# Side-chain chemistry at a minibinder interface with PilZ

The site on the bacterial pilus assembly protein PilZ posed a mixed chemical problem. Its exposed strands placed aromatic and aliphatic side chains among arginines and other polar groups, so a binder had to cover greasy surface while leaving the neighboring charges with either a partner or access to water.

Target sequence: MAEKRNINRYRKRLQLRFGENGPAHMAFTEDISESGLFIRTSRVYPPNTNLEIELLSIEDDELVNMKGVVMWAKAVPSALLRTAKKSGMGVKITNITSGEECYNKLLD

Starting design, a helical minibinder of 71 residues: QYSLEYYEKELSKDVFEFVLQKAEIVKEKEGKENYEEIKERRVKASLKEFKKYLKPEKLKLVKEMYKLLLN

The two are predicted to dock like this:
Amino acid sequence: MAEKRNINRYRKRLQLRFGENGPAHMAFTEDISESGLFIRTSRVYPPNTNLEIELLSIEDDELVNMKGVVMWAKAVPSALLRTAKKSGMGVKITNITSGEECYNKLLD
Amino acid sequence: QYSLEYYEKELSKDVFEFVLQKAEIVKEKEGKENYEEIKERRVKASLKEFKKYLKPEKLKLVKEMYKLLLN
Repeated sequence: MAEKRNINRYRKRLQLRFGENGPAHMAFTEDISESGLFIRTSRVYPPNTNLEIELLSIEDDELVNMKGVVMWAKAVPSALLRTAKKSGMGVKITNITSGEECYNKLLD
Repeated sequence: QYSLEYYEKELSKDVFEFVLQKAEIVKEKEGKENYEEIKERRVKASLKEFKKYLKPEKLKLVKEMYKLLLN
């Protein structure tokens, strides 16, 4: 089995909700992996922030509930806000509280 | 026809950003044989979901915004 240092990333734009005190804010992922996901959003939190995340699967409309920690955040200047293309957060998954099998199926 | 600045002012930040990103994802399918079916289905699903909690006037703005972004 390959060393996890070079974890495969899959370009999946999945709908999610996220937040520090409950998954309140809507966004999409840009990509996902075994250990993390990139959330495209202008609503970024600083590194080391703990997040609650509800991720919607493509196929079954199932929810994957997880907790993560912000590893990096990039905020794009407000003149570009209306696209939200470049702003976002890299989030490390610390726990998948429900739907883990569903999440593992998305890693393809 | 209104500009994106107008919709940004008239819609909540969460709704505006969601519509922008949804439209971008849909538009990336533009080259596929079934693009028109994908576009229609995904926009309709989004509008159905927004109908649950947006007032009719705001829902109209979301519909207009999709038309602007997707031609």

All structures and binding outcomes here were computed, and none was measured experimentally.

At the start, the binder lay against PilZ mainly through helix 2. Each mutant was made from, and compared with, the best design up to that point, called the working design. Edited residues always belonged to the binder.

## Helix 2 and the strand surface

The first mutant carried aspartate in place of Leu4, leucine in place of Ile25 and threonine in place of Glu28, and was predicted to bind more loosely than the starting design. Leu4 had rested on PilZ Arg82, Ile25 had covered PilZ Arg13 and Phe28, and Glu28 had formed a salt bridge with that same Arg13. The mutant could not be placed reliably, and the loss could not be assigned to any one edit.

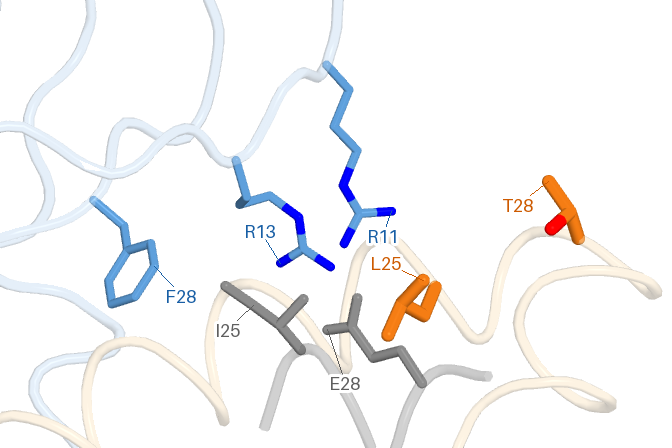
Leucine in place of Ile25 and threonine in place of Glu28, overlaid on the earlier pose near PilZ Arg13 and Phe28, with old side chains gray, new ones orange and target residues blue. In every panel, a dashed line is a polar contact in that particular model; the text goes by what most predictions agree on, which may be fewer bonds.

According to the prediction, alanine in place of Leu20, glutamate in place of Gln21 and phenylalanine in place of Ile25 left the binder about as good at holding PilZ. Position 21 traded a hydrogen bond to the target's Arg40 backbone for salt bridges with its Arg13 and Arg40. Phe25 kept PilZ Arg13 but lost PilZ Phe28, and position 20 had no lasting contact either way. Gains and losses may have canceled, and the starting design stayed.

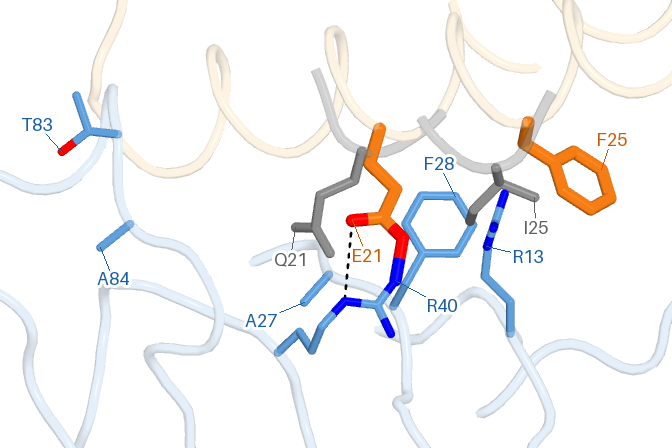
Glutamate in place of Gln21 and phenylalanine in place of Ile25, near PilZ Arg13, Phe28 and Arg40.

Tryptophan in place of both Phe16 and Phe18, with methionine in place of Glu24, sent predicted binding down. Phe18 had nestled against PilZ Gln15, Met26 and Phe28, Glu24 had paired with PilZ Arg40 and Lys85, and Phe16 had lacked a steady partner. An oversized ring or a lost charge could have been responsible, but no dependable pose emerged.

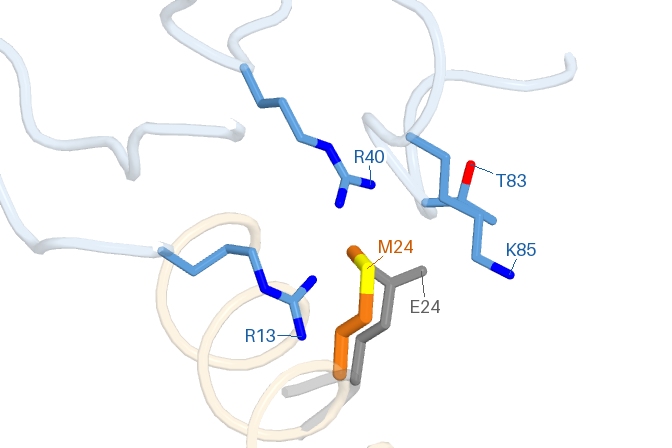
Methionine in place of Glu24, overlaid on the earlier pose near PilZ Arg40 and Lys85.

Once methionine was introduced in place of Phe18, the modeled interaction weakened, and the binder's placement became uncertain. Methionine is hydrophobic but flexible, so the patch formed by PilZ Gln15, Met26 and Phe28 probably favored the flat, rigid shape of a phenyl ring.

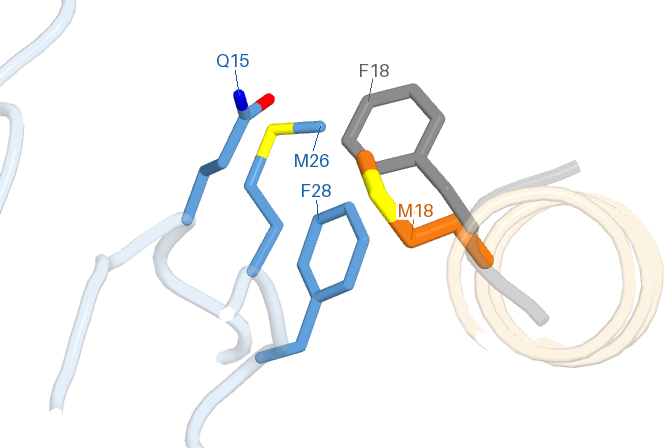
Methionine in place of Phe18, near PilZ Gln15, Met26 and Phe28.

As a result of methionine in place of Asp14, predicted affinity decreased. Asp14 had only grazed PilZ His25 and Arg43, and the mutant had no trustworthy pose, so the contacts explained little. A longer-range attraction between the acid and the arginine may have been lost.

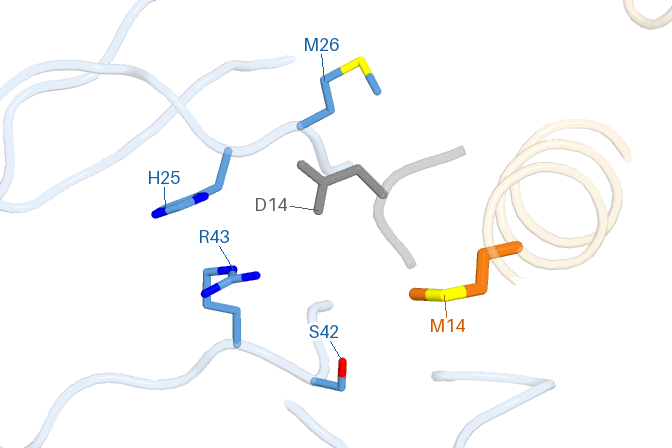
Methionine in place of Asp14, overlaid on the earlier pose near PilZ His25 and Arg43.

The next mutant combined proline in place of Lys13, methionine in place of Gln21 and alanine in place of Glu64, and was predicted to bind more tightly. Met21 lay on PilZ Phe28 and Arg40 as glutamine had, without the backbone hydrogen bond. Its nonpolar chain plausibly suited the ring and the arginine's aliphatic stem, though the edit was not isolated. Pro13 only brushed PilZ Ser42, position 64 stayed out of contact, and binder Lys52 came near the like-charged PilZ Arg17. All three edits entered the working design.

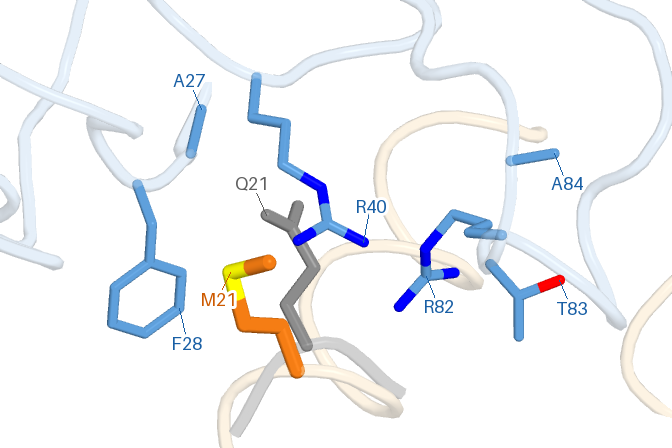
Methionine in place of Gln21, near PilZ Phe28 and Arg40.

Threonine in place of Asp14, alanine in place of Glu17 and lysine in place of Glu28 made the binder far worse at holding PilZ in the prediction. In the working design, Asp14 had paired with PilZ Arg43, Glu17 had hydrogen-bonded to PilZ Ser42, and Glu28 had paired with PilZ Arg13. No reliable pose remained, probably because these acids were gone and a positive charge had been added opposite an arginine.

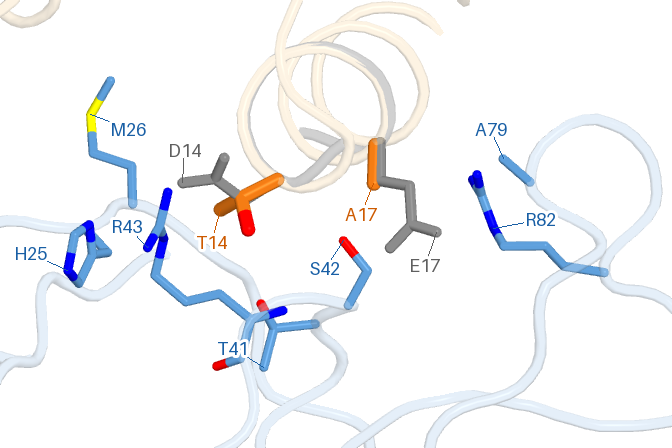
Threonine in place of Asp14 and alanine in place of Glu17, overlaid on the earlier pose near PilZ Ser42 and Arg43.

Arginine in place of Lys22 brought predicted binding up. Both residues hydrogen-bonded to PilZ Gln15 and leaned on PilZ Phe28, so no new partner explained the gain. The flat guanidinium group may have fitted the ring better or offered better hydrogen-bond geometry. Arg22 was carried forward.

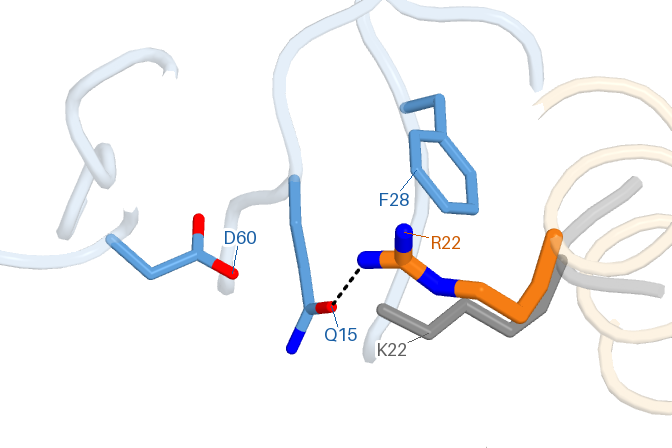
Arginine in place of Lys22, near PilZ Gln15, Phe28 and Asp60.

## The acidic side of helix 2 and the flanking helices

Once glutamine stood in place of Glu8, aspartate in place of Glu24 and leucine in place of Phe50, the computed interaction weakened. Position 8, on helix 1, exchanged packing on PilZ Leu80 for a hydrogen bond to PilZ Ser78. Position 24 still skimmed PilZ Arg13, and position 50, on helix 3, still met PilZ Met26. Binder Leu4 and Tyr53 even gained contacts, with the target's Leu81 and Arg17 respectively, leaving the cause unclear.

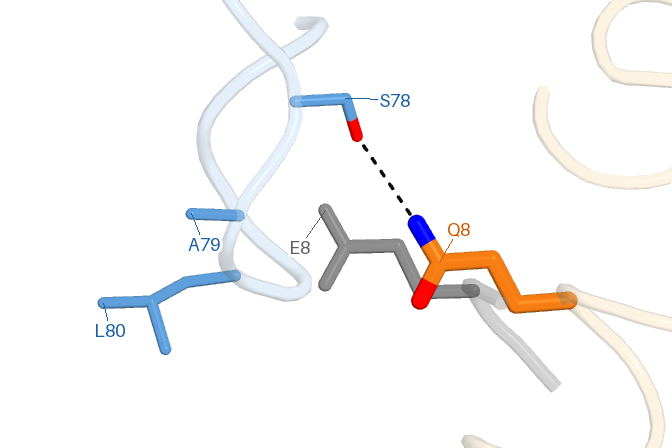
Glutamine in place of Glu8, near PilZ Ser78, Ala79 and Leu80.

With threonine in place of Glu17, glutamate in place of Met21 and aspartate in place of Glu24, predicted affinity decreased sharply. Glu17 had made a salt bridge with PilZ Arg40 and hydrogen bonds to PilZ Ser42, whereas the short, neutral threonine merely grazed PilZ Leu81. Glu21 formed salt bridges with PilZ Arg13 and Arg40, and Asp24 also paired with that Arg13. These pairings apparently could not make up for losing Glu17, Met21 or both, perhaps because charged groups pay heavily to shed water.

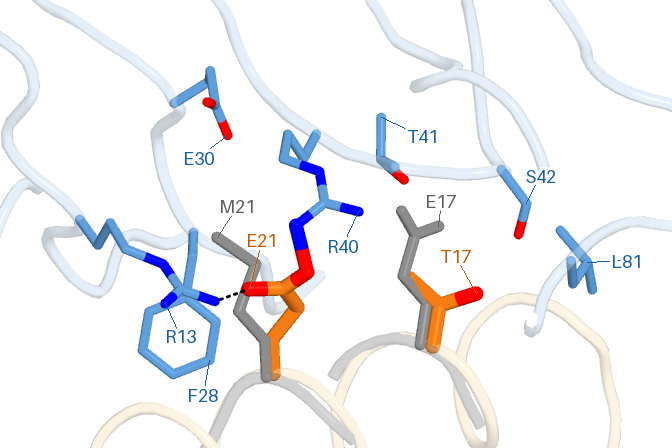
Glutamate in place of Met21 and threonine in place of Glu17, near PilZ Arg13, Phe28, Arg40 and Ser42.

Another mutant had lysine in place of Glu17, phenylalanine in place of Leu20 and isoleucine in place of Phe50, and was a far looser binder in the prediction. Leu20 had hardly reached PilZ Arg82, while Phe50 had covered PilZ Met26. The mutant found no convincing pose. Reversing the charge that had faced PilZ Arg40 was a plausible cause, although the other edits could have contributed.

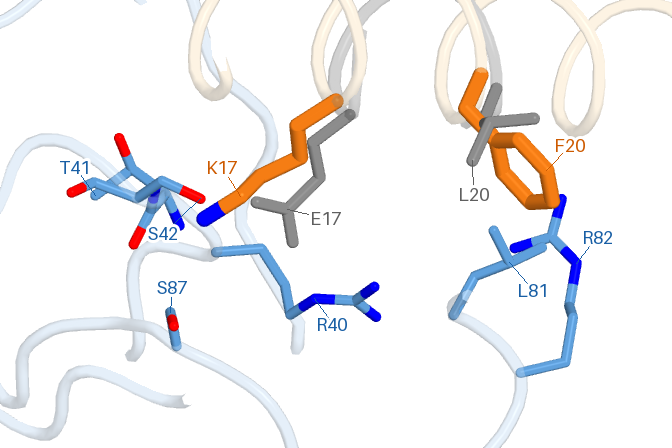
Lysine in place of Glu17 and phenylalanine in place of Leu20, overlaid on the earlier pose near PilZ Arg40, Ser42 and Arg82.

According to the prediction, valine in place of Arg22, lysine in place of Arg41 and alanine in place of Phe50 made the binder far worse at holding PilZ. Val22 still touched PilZ Phe28 but could not hydrogen-bond to PilZ Gln15, and Ala50 scarcely reached PilZ Met26. Lys41 gained only glancing contact with PilZ Ile58 and Glu59. Elsewhere, binder Arg42 settled on that Ile58, and binder Glu49 approached the like-charged PilZ Glu54. The smaller side chains at 22 and 50 probably left the strands poorly covered.

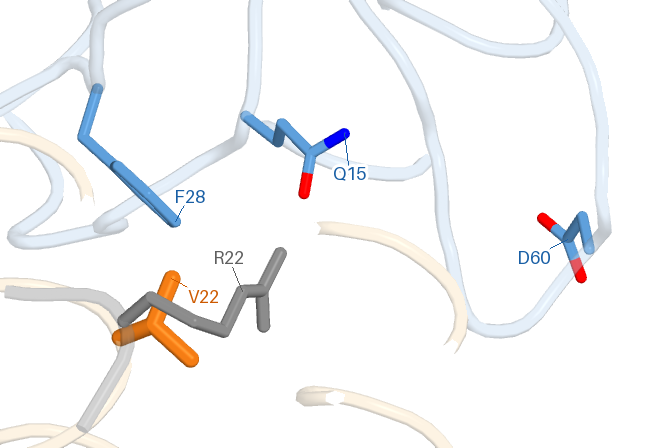
Valine in place of Arg22, near PilZ Gln15, Phe28 and Asp60.

Methionine in place of Leu4, aspartate in place of Glu24 and tyrosine in place of Glu28 drove predicted binding far down. Position 4 lost a faint contact with PilZ Leu80. Tyr28 found no steady partner, and the salt bridge to PilZ Arg13 passed to Asp24, which suggested that an acid one turn away was a poor substitute for Glu28.

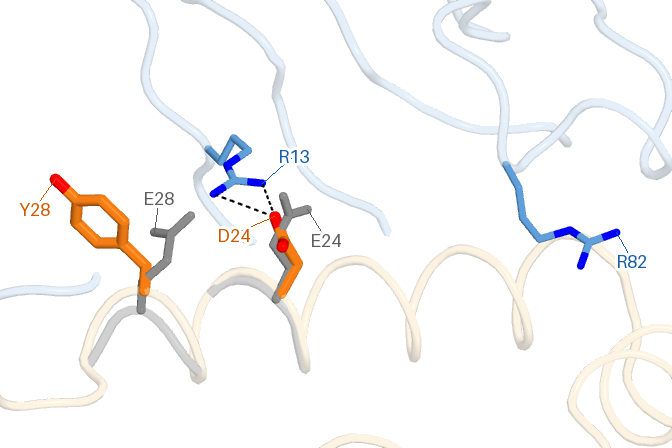
Aspartate in place of Glu24 and tyrosine in place of Glu28, near PilZ Arg13 and Arg82.

## Helix 3 and the edges of the site

Once serine was introduced in place of Glu49, the modeled interaction weakened. Glu49 had formed a salt bridge with PilZ Arg17 and lain against PilZ Met26. Serine only brushed the methionine, and binder Phe18 lost its packing on PilZ Ala27. In this setting, the short side chain seemed to gain nothing in exchange.

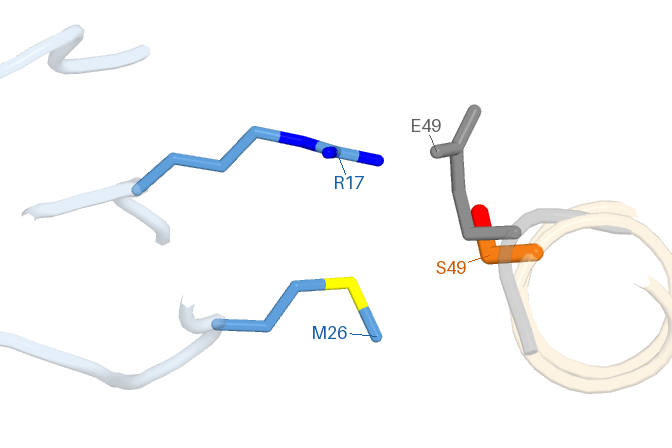
Serine in place of Glu49, near PilZ Arg17 and Met26.

As a result of tyrosine in place of Arg42, predicted affinity decreased greatly. A salt bridge with PilZ Asp60 gave way to packing on PilZ Ile58 and a hydrogen bond to PilZ Glu59. Binder Arg41 also paired with that glutamate, and binder Tyr53 met PilZ Met26. The lost charge pair may have mattered in this background, but the contacts did not explain so large a drop.

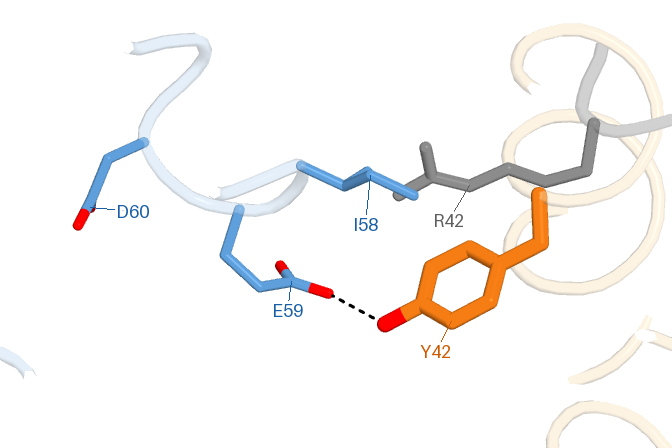
Tyrosine in place of Arg42, near PilZ Ile58, Glu59 and Asp60.

The mutant with isoleucine in place of Glu28, back on helix 2, was predicted to bind far more loosely. It could not be positioned with confidence. Isoleucine had no charge to offer PilZ Arg13, and this lone edit supported the importance of that salt bridge, in agreement with the mutants carrying threonine, lysine or tyrosine here.

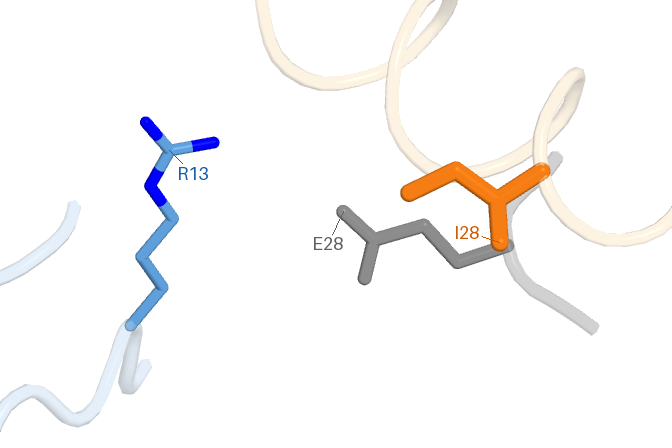
Isoleucine in place of Glu28, near PilZ Arg13.

In the prediction, lysine in place of Glu8 made the binder worse at holding PilZ. Lys8 hydrogen-bonded to the backbone of PilZ Ser78 but gave up the packing on PilZ Leu80, and binder Met21 lost contact with PilZ Arg13. Glutamine had made a similar trade, so a hydrogen bond to this loop was perhaps worth less than glutamate's packing or charge.

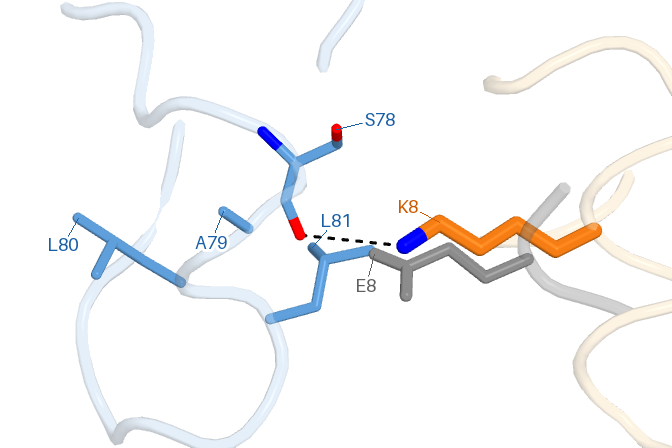
Lysine in place of Glu8, near PilZ Ser78 and Leu80.

Tyrosine in place of Arg42, serine in place of Glu49 and threonine in place of Tyr53 sent predicted binding far up. The salt bridges to PilZ Asp60 and Arg17 were gone, as was Met21's contact with PilZ Arg13. Instead, Tyr42 lay on PilZ Ile58, and Ser49 hydrogen-bonded to PilZ Gln15 while packing on PilZ Met26. Thr53 rested on PilZ Ala24, whereas tyrosine had only skimmed that Met26. Binder Ala45 gained a backbone hydrogen bond to PilZ Gln15 and contact with PilZ Ile58, and binder Lys52 lay along PilZ Arg17.

The edits at 42 and 49 had each lowered predicted binding alone, so their effect depended on context. Smaller side chains at both 49 and 53 may have let helix 3 settle closer to the strands, although threonine was never tried by itself. All three edits entered the working design.

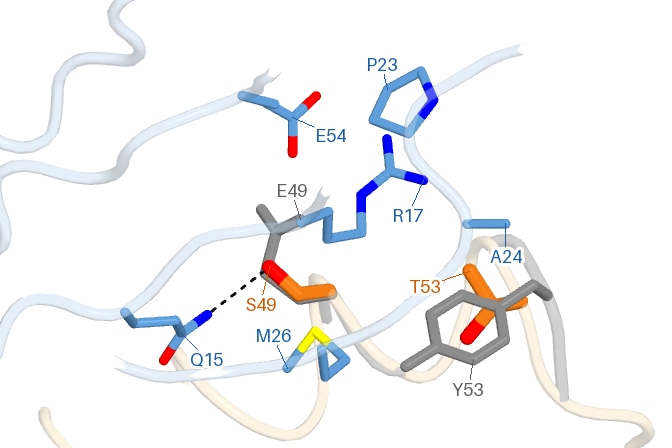
Serine in place of Glu49 and threonine in place of Tyr53, with the old binder overlaid on the new pose near PilZ Gln15, Arg17, Ala24 and Met26.

Once lysine stood in place of Ala45, glycine in place of Ser46 and arginine in place of Lys52, the computed interaction weakened greatly. Lys45 still touched PilZ Ile58 but lost the backbone hydrogen bond to PilZ Gln15, and Gly46 lost light contacts with PilZ Gln15 and Met26. Arg52 kept neither lysine's packing on PilZ Arg17 nor its salt bridge with PilZ Glu54, and binder Thr53 left PilZ Ala24. Added bulk at 45 or a helix-loosening glycine could have unseated helix 3.

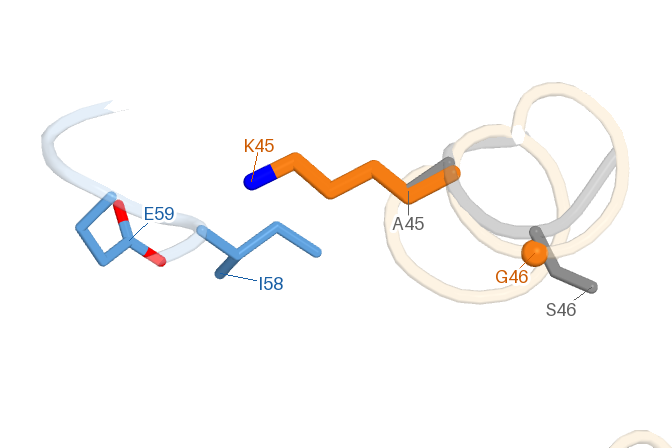
Lysine in place of Ala45 and glycine in place of Ser46, with the old binder overlaid on the new pose near PilZ Ile58 and Glu59.

## The whole interface

The best design carried Pro13, Met21, Arg22, Tyr42, Ser49, Thr53 and Ala64. It was predicted to bind far better than the starting design, with a confidently modeled interface.

Final sequence: QYSLEYYEKELSPDVFEFVLMRAEIVKEKEGKENYEEIKERYVKASLKSFKKTLKPEKLKLVKAMYKLLLN

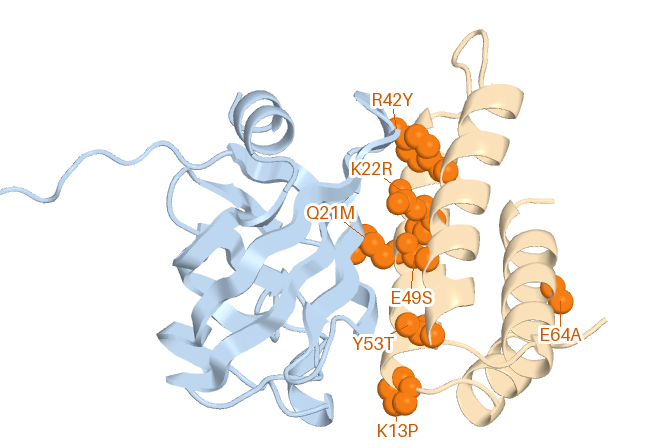
The final complex, with PilZ pale blue, the binder pale orange and side chains that differ from the start as orange spheres.

On helix 2, the predictions favored a nonpolar center flanked by acids. Phe18, Met21 and Ile25 covered PilZ Phe28, joined by Arg22, which also hydrogen-bonded to PilZ Gln15. Around them, Asp14 met PilZ Arg43, Glu17 met PilZ Ser42 and Glu28 met PilZ Arg13. Single edits gave the clearest support for acids at 14 and 28, phenylalanine at 18 and arginine at 22, along with glutamate at 8 on helix 1.

On helix 3, the predictions favored small side chains at 45, 49 and 53 as a set, with Tyr42 on PilZ Ile58, Phe50 on PilZ Met26 and Lys52 paired with PilZ Glu54. They disfavored mutants that removed the acids at 14, 17 or 28, shrank Phe50, combined bulk at 45 with glycine at 46, or gave up a helix 3 salt bridge without reshaping the neighboring positions.